A minibinder against a Veillonella phosphatase

We start with a 74-residue minibinder that lays its fourth strand alongside a strand of its target, the 2,3-diketo-5-methylthio-1-phosphopentane phosphatase of Veillonella seminalis. Everything we say about structures and binding comes from computed predictions, with nothing measured.

The target sequence: MSSDNPSTPIIAICYDFDKTLTPDDMQSQGFIQSVGHDVSHFWQESNKLSTDNNMDQILAYMYKMIDESRGQIVFNKKTLMEAAQNIKFFKGVETWFDRITKFGKDNNIKIEHYIISSGLKEMIEDTSIFNHFKQVYASSYLFNEKGEAI

The starting binder: LRFVRRRRYRLRSDRGRELAIDSERYIDEEDGRKIIVARVELPNGSAILVAFRLAKGGSDDDAERILRDLFELI

The two are predicted to dock like this:
């Protein structure tokens, strides 16, 4: 008790989302199929759009998702929420956060979790694991007053 | 922050899993405490980043032990 320890030690853990917590990209687990597109072909076109126009790759796939939805589905926050329900995690991921938090408590360590992702914030926020994260840093769409992505 | 050194090593778990660690040590100039920032490469080739402060008087061996204990849970 006489030790100079004014605060509980913190371990911060930062994760990428796609291919780190999940075996597939989040867009590839339902959305691309819902607009009638082949997954491999979608990414091929997105990458070509990026290289042909000297365009950021995140901007390219975000544009492609809107473009492919026209005349097929309404692209809004609900659409992204529904797509997020199809996201599958690697075995052990969904129990990891409680397990590491218990390790922290047993050792008087506070664990903080963060996501830094090139994927969509709106989808990550609708997964079962979201509430474990202190902050999620990812790409976001702008939505109009009707709730549609623009 | 003041950079102190970088260490690259492998941790072997009791379950036989081997993780590649690329760890950097810093000194927090405000309180003199050591900060570890470790990039941990997972078996699938992806990586996570782990950052923490060592207790005053903490050593490199303490940092390695913390990382080892943490990743036995993976």
């Amino acid at each position: 008790m006489s030790s100079d320890n004014p605060s509980t030690p913190i371990i911060a853990i930062c994760y990428d989302f796609d291919k780190t917590l999940t075996p597939d990209d989040m867009q590839s687990q339902g959305f691309i199929q819902s607009v009638g597109h082949d997954v491999s072909h979608f990414w091929q076109e997105s990458n070509k759009l990026s290289t042909d126009n000297n365009m950021d790759q995140i901007l390219a796939y975000m544009y492609k998702m809107i473009d492919e939805s026209r005349g097929q589905i309404v692209f809004n926050k609900k659409t992204l929420m529904e797509a997020a329900q199809n996201i599958k995690f690697f075995k052990g991921v969904e129990t990891w956060f409680d397990r590491i938090t218990k390790f922290g408590k047993d050792n008087n360590i506070k664990i903080e979790h963060y996501i830094i992702s090139s994927g969509l914030k709106e989808m990550i926020e609708d997964t079962s694991i979201f509430n474990h994260f202190k902050q999620v840093y990812a790409s976001s769409y702008l939505f109009n007053e009707k709730g549609e992505a623009i | 922050l003041r950079f102190v050194r970088r260490r690259r090593y492998r941790l072997r778990s009791d379950r036989g899993r081997e993780l590649a660690i690329d760890s950097e040590r810093y000194i927090d100039e405000e309180d003199g405490r050591k900060i570890i920032v470790a990039r941990v490469e997972l078996p699938n080739g992806s990586a996570i980043l782990v950052a923490f402060r060592l207790a005053k008087g903490g050593s490199d061996d303490d940092a390695e032990r913390i990382l080892r204990d943490l990743f036995e849970l993976i």

The binder's Leu49 and Ala51 make backbone hydrogen bonds with the target's Cys14 and Ala12. Between and beside them, binder residues Ser46, Ile48, Val50 and Phe52 rest on the target's Thr20, Tyr15, Ile13 and Ile11, respectively. The binder's helix and tail, through Asp69, Leu70, Leu73 and Ile74, cover a target helix bearing Trp96, Arg99, Ile100 and Phe103. This design is our first incumbent, the best so far, on which each mutant is built and against which it is judged.

1. We begin with L49G and L70F, and predicted binding is weaker than the incumbent's. Gly49 keeps the backbone bond to the target's Cys14. Phe70 trades the target's Phe103 for Ile11 and Ile13, while binder Asp69 leaves Phe103 and Leu73 loses its backbone bond to target Arg99. The ring may displace the helix, or glycine may loosen the strand.

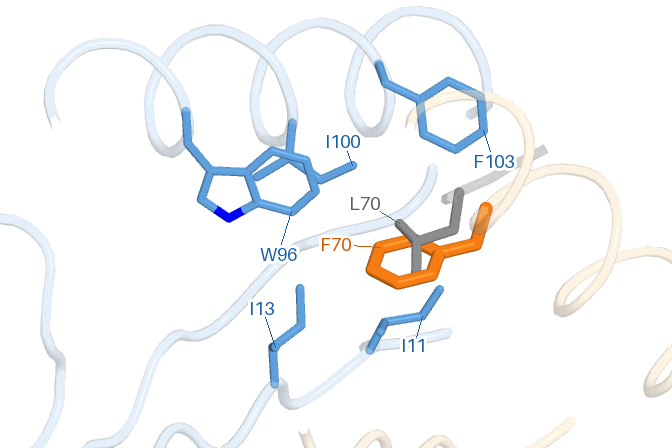
L70F near the target's Ile11, Ile13, Ile100 and Phe103, with the old side chain gray, the new one orange and target residues blue. These views use one predicted model apiece and draw its polar contacts as dashes; some don't hold up in repeat predictions, and the text doesn't count them.

2. For V50E, K56Y and L73E, the computed verdict is a badly impaired binder. It has no reliable placement on the target. Val50 and Leu73 had rested on hydrophobic target residues, whereas Lys56 had no lasting partner. Burying carboxylates is costly, so the glutamates are plausible suspects.

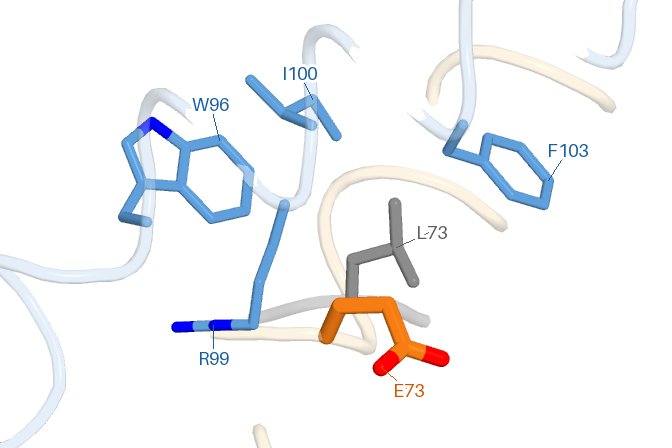
L73E with the target's Trp96, Arg99, Ile100 and Phe103.

3. L49I probably gives a better binder, according to the model. The backbone bond to the target's Cys14 is the same as before, so contacts do not explain the gain, although β-branched residues generally suit strands. This mutant becomes the incumbent.

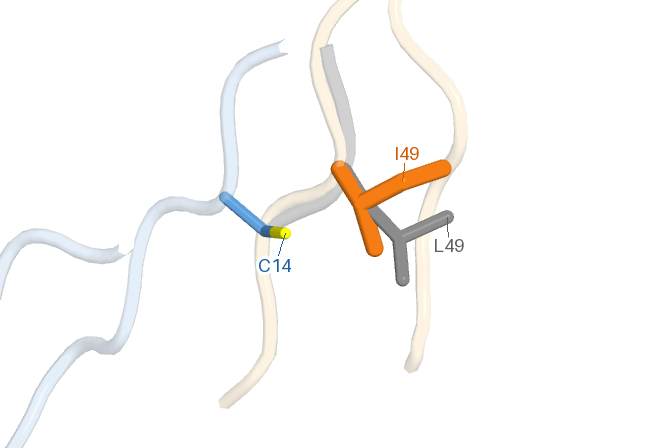
L49I beside the target's Cys14.

4. After I49L, R53E and L73Q, predicted binding is stronger. Position 49 returns to leucine, and Glu53 only grazes the target's Ile10, as arginine did. Gln73 retains leucine's contacts with target Arg99, Ile100 and Phe103. Elsewhere, binder Arg17 now bonds to the backbone of target Lys91, and binder Phe71 meets target Trp96. These additions may outweigh a new, potentially repulsive approach of binder Arg15 to target Arg99. No single change can take the credit, and all go into the new incumbent.

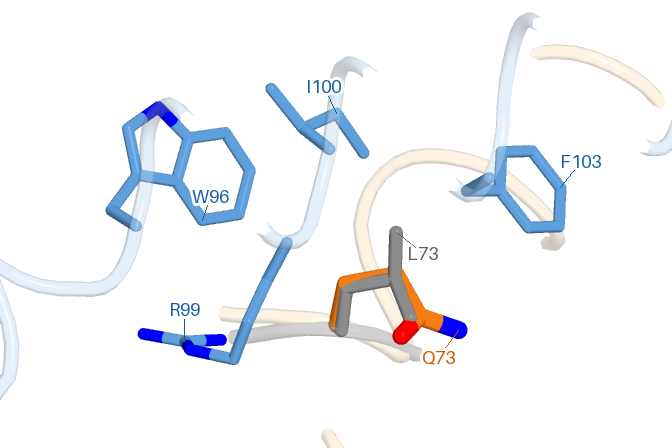
L73Q with the target's Trp96, Arg99, Ile100 and Phe103.

5. Next we assess A38D, A47V and L49P, whose modelled binding is far weaker than the incumbent's. No convincing complex emerges. The alanines had little or no target contact, but Leu49 paired with the target's Cys14. Proline has no amide hydrogen and distorts strands, making it the likeliest cause.

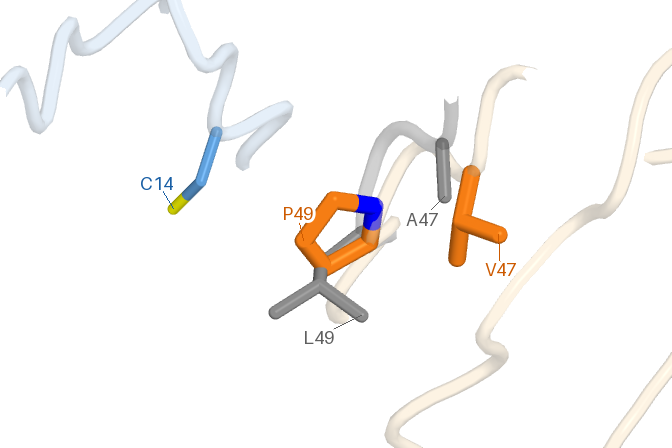
L49P and A47V, shown with the target's Cys14.

6. The predicted verdict on R17E, S46W and Q73W is severe impairment. Glu17 loses arginine's bond to the target's Lys91. Ser46 had bonded to the backbone of target Lys19 and rested on Thr20, but tryptophan only skims Thr20 and Phe90, and binder Asn44 also releases Lys19. Trp73 still covers target Ile100 and Phe103 but loses the bond to Arg99. Bulk apparently fails to replace these polar anchors.

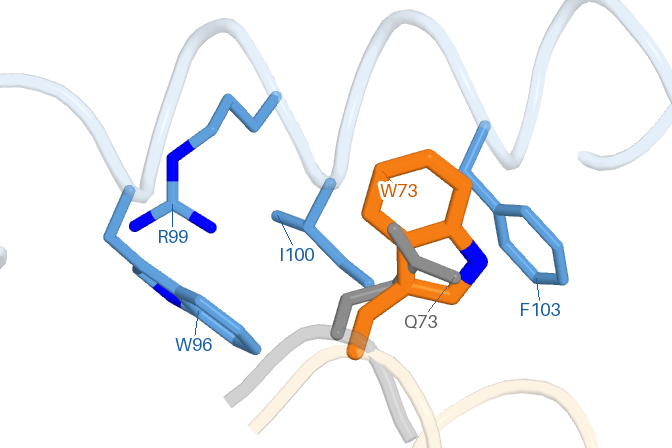
Q73W against the target's Trp96, Arg99, Ile100 and Phe103.

7. R15Y with Q73D likely makes a much worse binder, by prediction. Tyr15 removes the like-charge approach to the target's Arg99 but only brushes Lys91. Asp73 gives up all of glutamine's contacts, and binder Arg17 lets go of target Lys91. In this mutant, relieving repulsion does not seem to compensate for the detached tail.

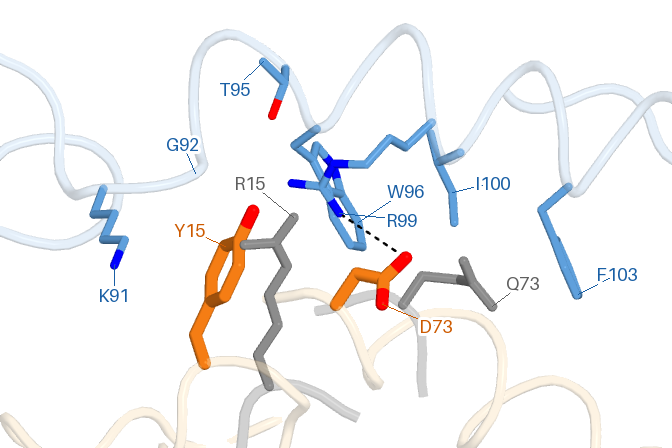
Q73D and R15Y near the target's Lys91, Trp96, Arg99, Ile100 and Phe103.

8. After A47Q and E72R, computed binding is stronger. Gln47 lightly touches the target's Asp16 as well as Thr20, which alanine already grazed. Position 72 has no persistent contact before or after, and binder Gln73 actually leaves target Ile100. The contacts offer little explanation. Both changes are carried into the new incumbent.

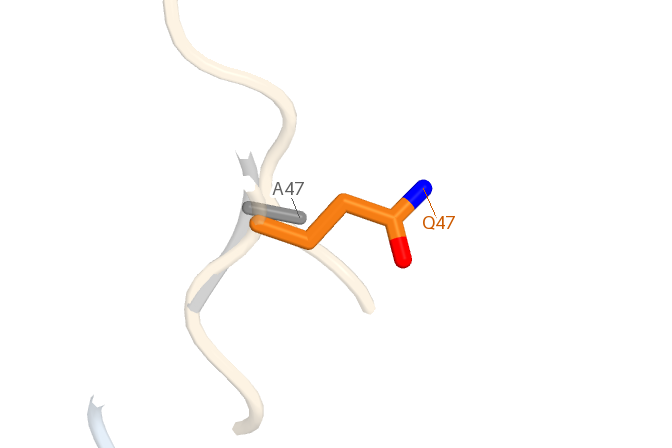
A47Q, with no target residue close enough to be drawn.

9. Now take R15P, V50E and L70F, where predicted binding falls far below the incumbent's. The model cannot dock this mutant with confidence. Val50 had lain lightly against the target's Ile11, Ala12 and Ile13, an unwelcoming place for a charge. Phe70 may also crowd leucine's site among target Ile11, Ile100 and Phe103, and proline constrains a binder loop.

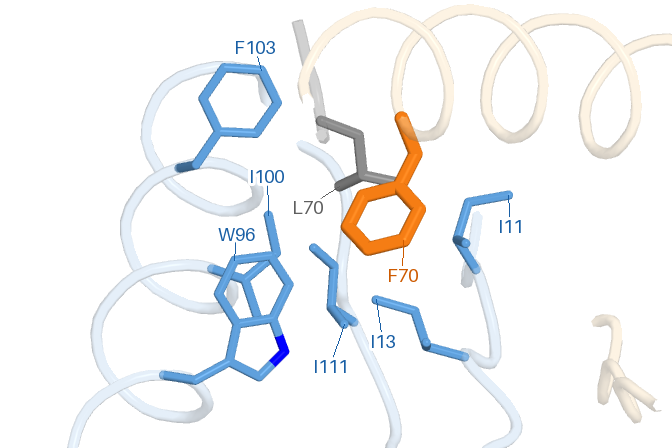
L70F among the target's Ile11, Ile13, Trp96, Ile100, Phe103 and Ile111.

10. For N44D, L49R and L70I, the modelled verdict is a greatly impaired binder. Arg49 preserves the strand pairing, and Ile70 keeps leucine's partners. But Asp44, lacking asparagine's side-chain donor, no longer bonds to the backbone of target Lys19, and neither does binder Ser46. That loss may matter more than the contacts gained by binder Val50 with target Ile13 and binder Gln73 with target Phe103.

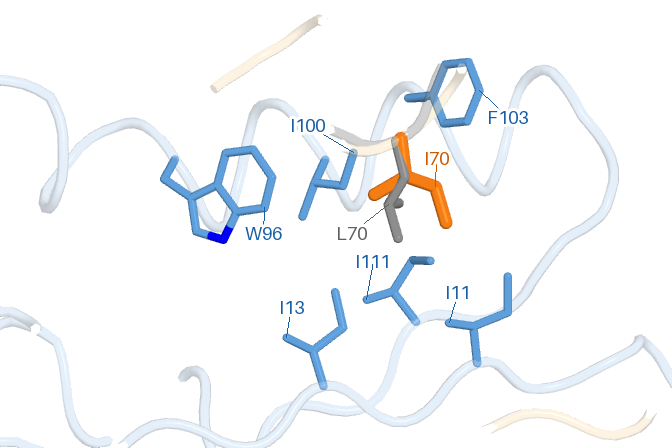
L70I among the target's Ile11, Ile13, Trp96, Ile100, Phe103 and Ile111.

11. R17H with Q47K is probably neutral, the prediction says. His17 drops the bond to the target's Lys91, Lys47 merely grazes target Thr20, and binder Gln73 picks up target Phe103. Neither replaced side chain seems essential, and we keep the incumbent.

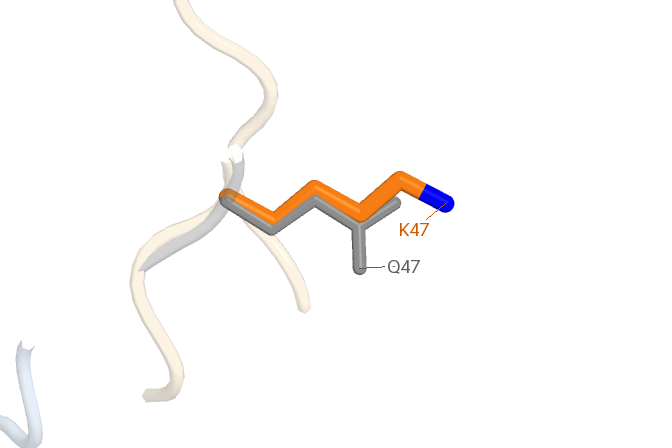
Q47K, with no target residue near enough to appear.

12. After I48V and F52V, expected binding is about the same. The valines still meet the target's Tyr15 and Ile11, respectively. Binder Val50 settles onto target Ile13, and binder Ile66 onto target Phe103 and Ile109, while the binder's Arg17 and Phe71 lose their partners. Smaller hydrophobic groups seem adequate here, perhaps because neighbours take up the slack. The incumbent stays.

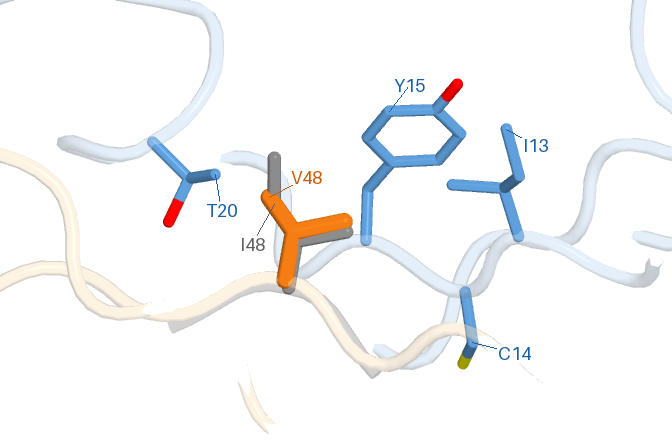
I48V beside the target's Ile13, Cys14, Tyr15 and Thr20.

13. With A51S, modelled binding is on par with the incumbent's. Serine keeps the backbone bond to the target's Ala12, and binder Val50 sits more fully on target Ile13. A main-chain interaction can evidently accommodate this small polar side chain, but the change is not kept.

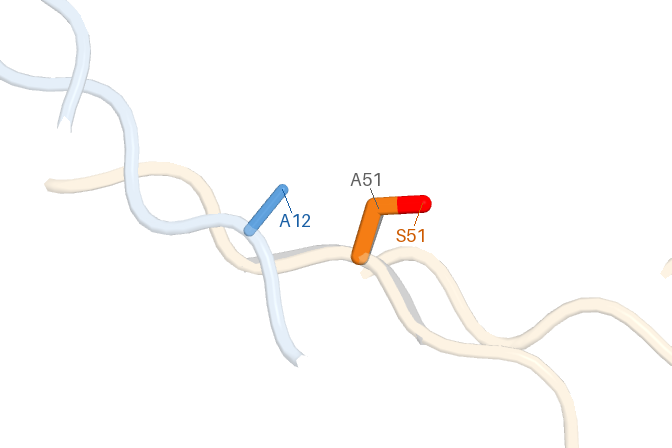
A51S opposite the target's Ala12.

14. The computed verdict on R15Y, F71W and Q73D is an equivalent binder. Tyr15 has no stable partner, and binder Arg17 releases target Lys91. Trp71 takes over phenylalanine's contact with target Trp96, while Asp73 keeps the backbone bond to target Arg99 and adds a salt bridge to it. R15Y and Q73D fared badly in mutant 7, so their effect appears to depend on context, which now includes Trp71, Gln47 and Arg72. The incumbent stands.

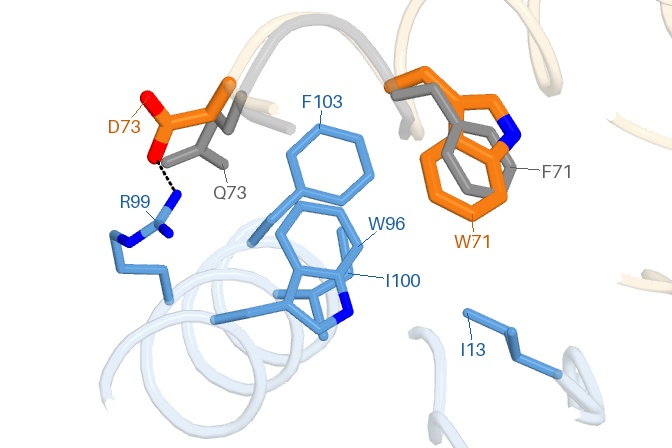
Q73D and F71W with the target's Ile13, Trp96, Arg99, Ile100 and Phe103.

15. R15Y, L42F and F71W are together predicted to be roughly neutral. Binder Tyr15 now lies against the target's Lys91, Gly92 and Arg99. Phe42 rests on target Thr20, which leucine only brushed, and Trp71 moves from target Trp96 to Ile13. Binder Arg17 exchanges target Lys91 for Thr20 and Phe90, and binder Ser46 also bonds to Thr20. The added contact brings no computed advantage, so nothing is carried forward.

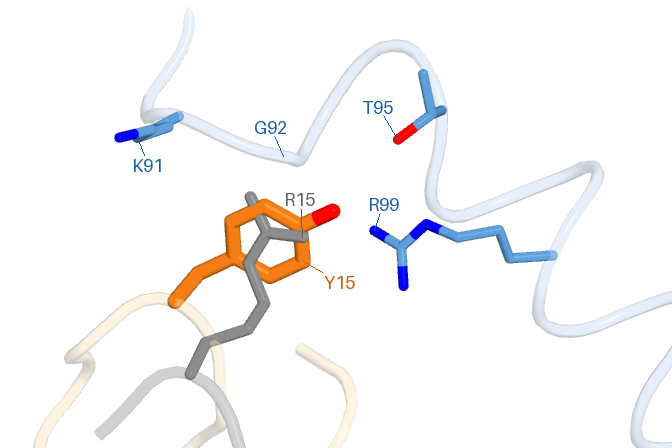
R15Y alongside the target's Lys91, Gly92, Thr95 and Arg99.

16. After A51M and L70R, predicted binding is much weaker. No trustworthy arrangement is found. Arginine would bring a charge into leucine's hydrophobic site among the target's Ile11, Ile100 and Phe103, a likely cause, though methionine might also crowd the pairing with target Ala12.

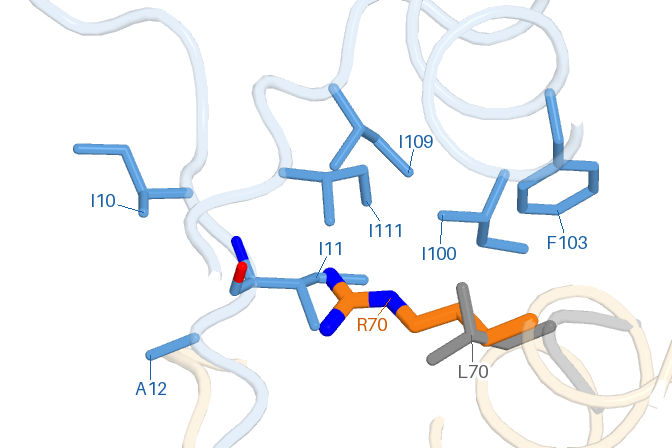
L70R laid onto the earlier design's pose, near the target's Ile11, Ile100, Phe103, Ile109 and Ile111.

17. We turn to L42K, V50E and F52Y, whose computed binding is far weaker than the incumbent's. The strand slips by one residue: Glu50 and Tyr52 now pair with the target's Cys14 and Ala12, and binder Leu49 swings onto target Ile13 and Tyr15. Lys42 only grazes target Phe90, while binder Asn44 and Ser46 lose their hold on the target's Lys19–Thr20 loop. The slip may spare glutamate from burial at the expense of those anchors.

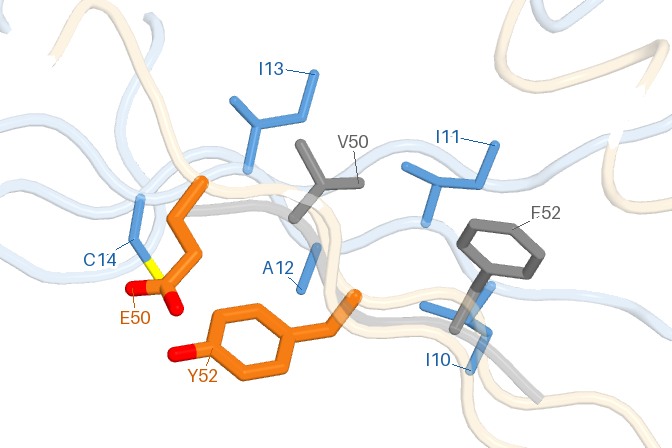
F52Y and V50E along the target's strand from Ile10 to Cys14.

18. For R17D, the predicted verdict is an equivalent binder. Aspartate loses the bond to the target's Lys91, while binder Val50 and Gln73 gain contact with target Ile13 and Ile100, respectively. Arginine's bond therefore looks dispensable, and R17E alone is unlikely to explain mutant 6. We retain the incumbent.

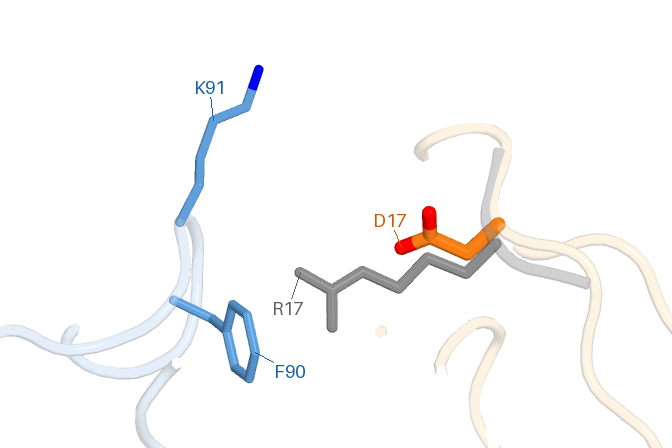
R17D near the target's Phe90 and Lys91.

The best design overall is mutant 8, which differs from the start by A47Q, R53E, E72R and L73Q. It is predicted to bind far better than the starting design, with a confidently modelled interface.

Its sequence: LRFVRRRRYRLRSDRGRELAIDSERYIDEEDGRKIIVARVELPNGSQILVAFELAKGGSDDDAERILRDLFRQI

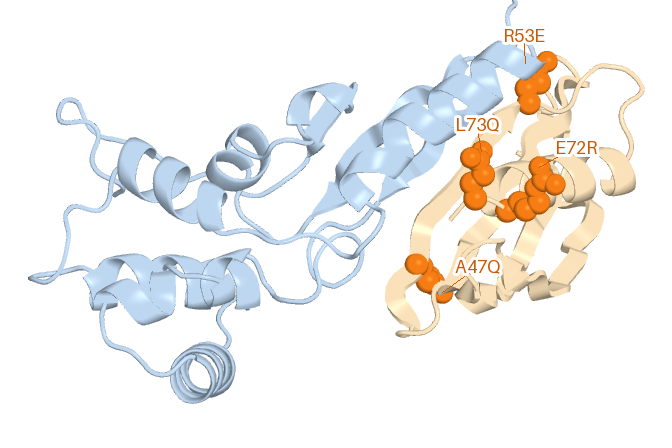
The whole final complex, with the target pale blue, the binder pale orange and side chains that differ from the start as orange spheres.

So what does this target want? The predictions favor a binder strand paired in register, with positions 49 and 51 bonded to the target's Cys14 and Ala12. Leucine or isoleucine suits 49, and alanine or serine suits 51. They favor hydrophobic side chains at 48, 50 and 52 facing the target's strand, where valine suffices.

On either side, they favor small hydrogen-bond donors, the binder's Asn44 and Ser46, at target Lys19, and binder Leu70 among target Ile11, Ile100 and Phe103. An aromatic residue at binder position 71 and Ile74 cover target Trp96, while the backbone at 73 holds target Arg99. Binder positions 15 and 17 appear more forgiving.

The predictions argue against glutamate at 50, proline in the pairing strand, bulk at 46, and the replacements tried for Leu70. Those warnings all come from mutants with several changes, so the blame on any one residue remains an inference.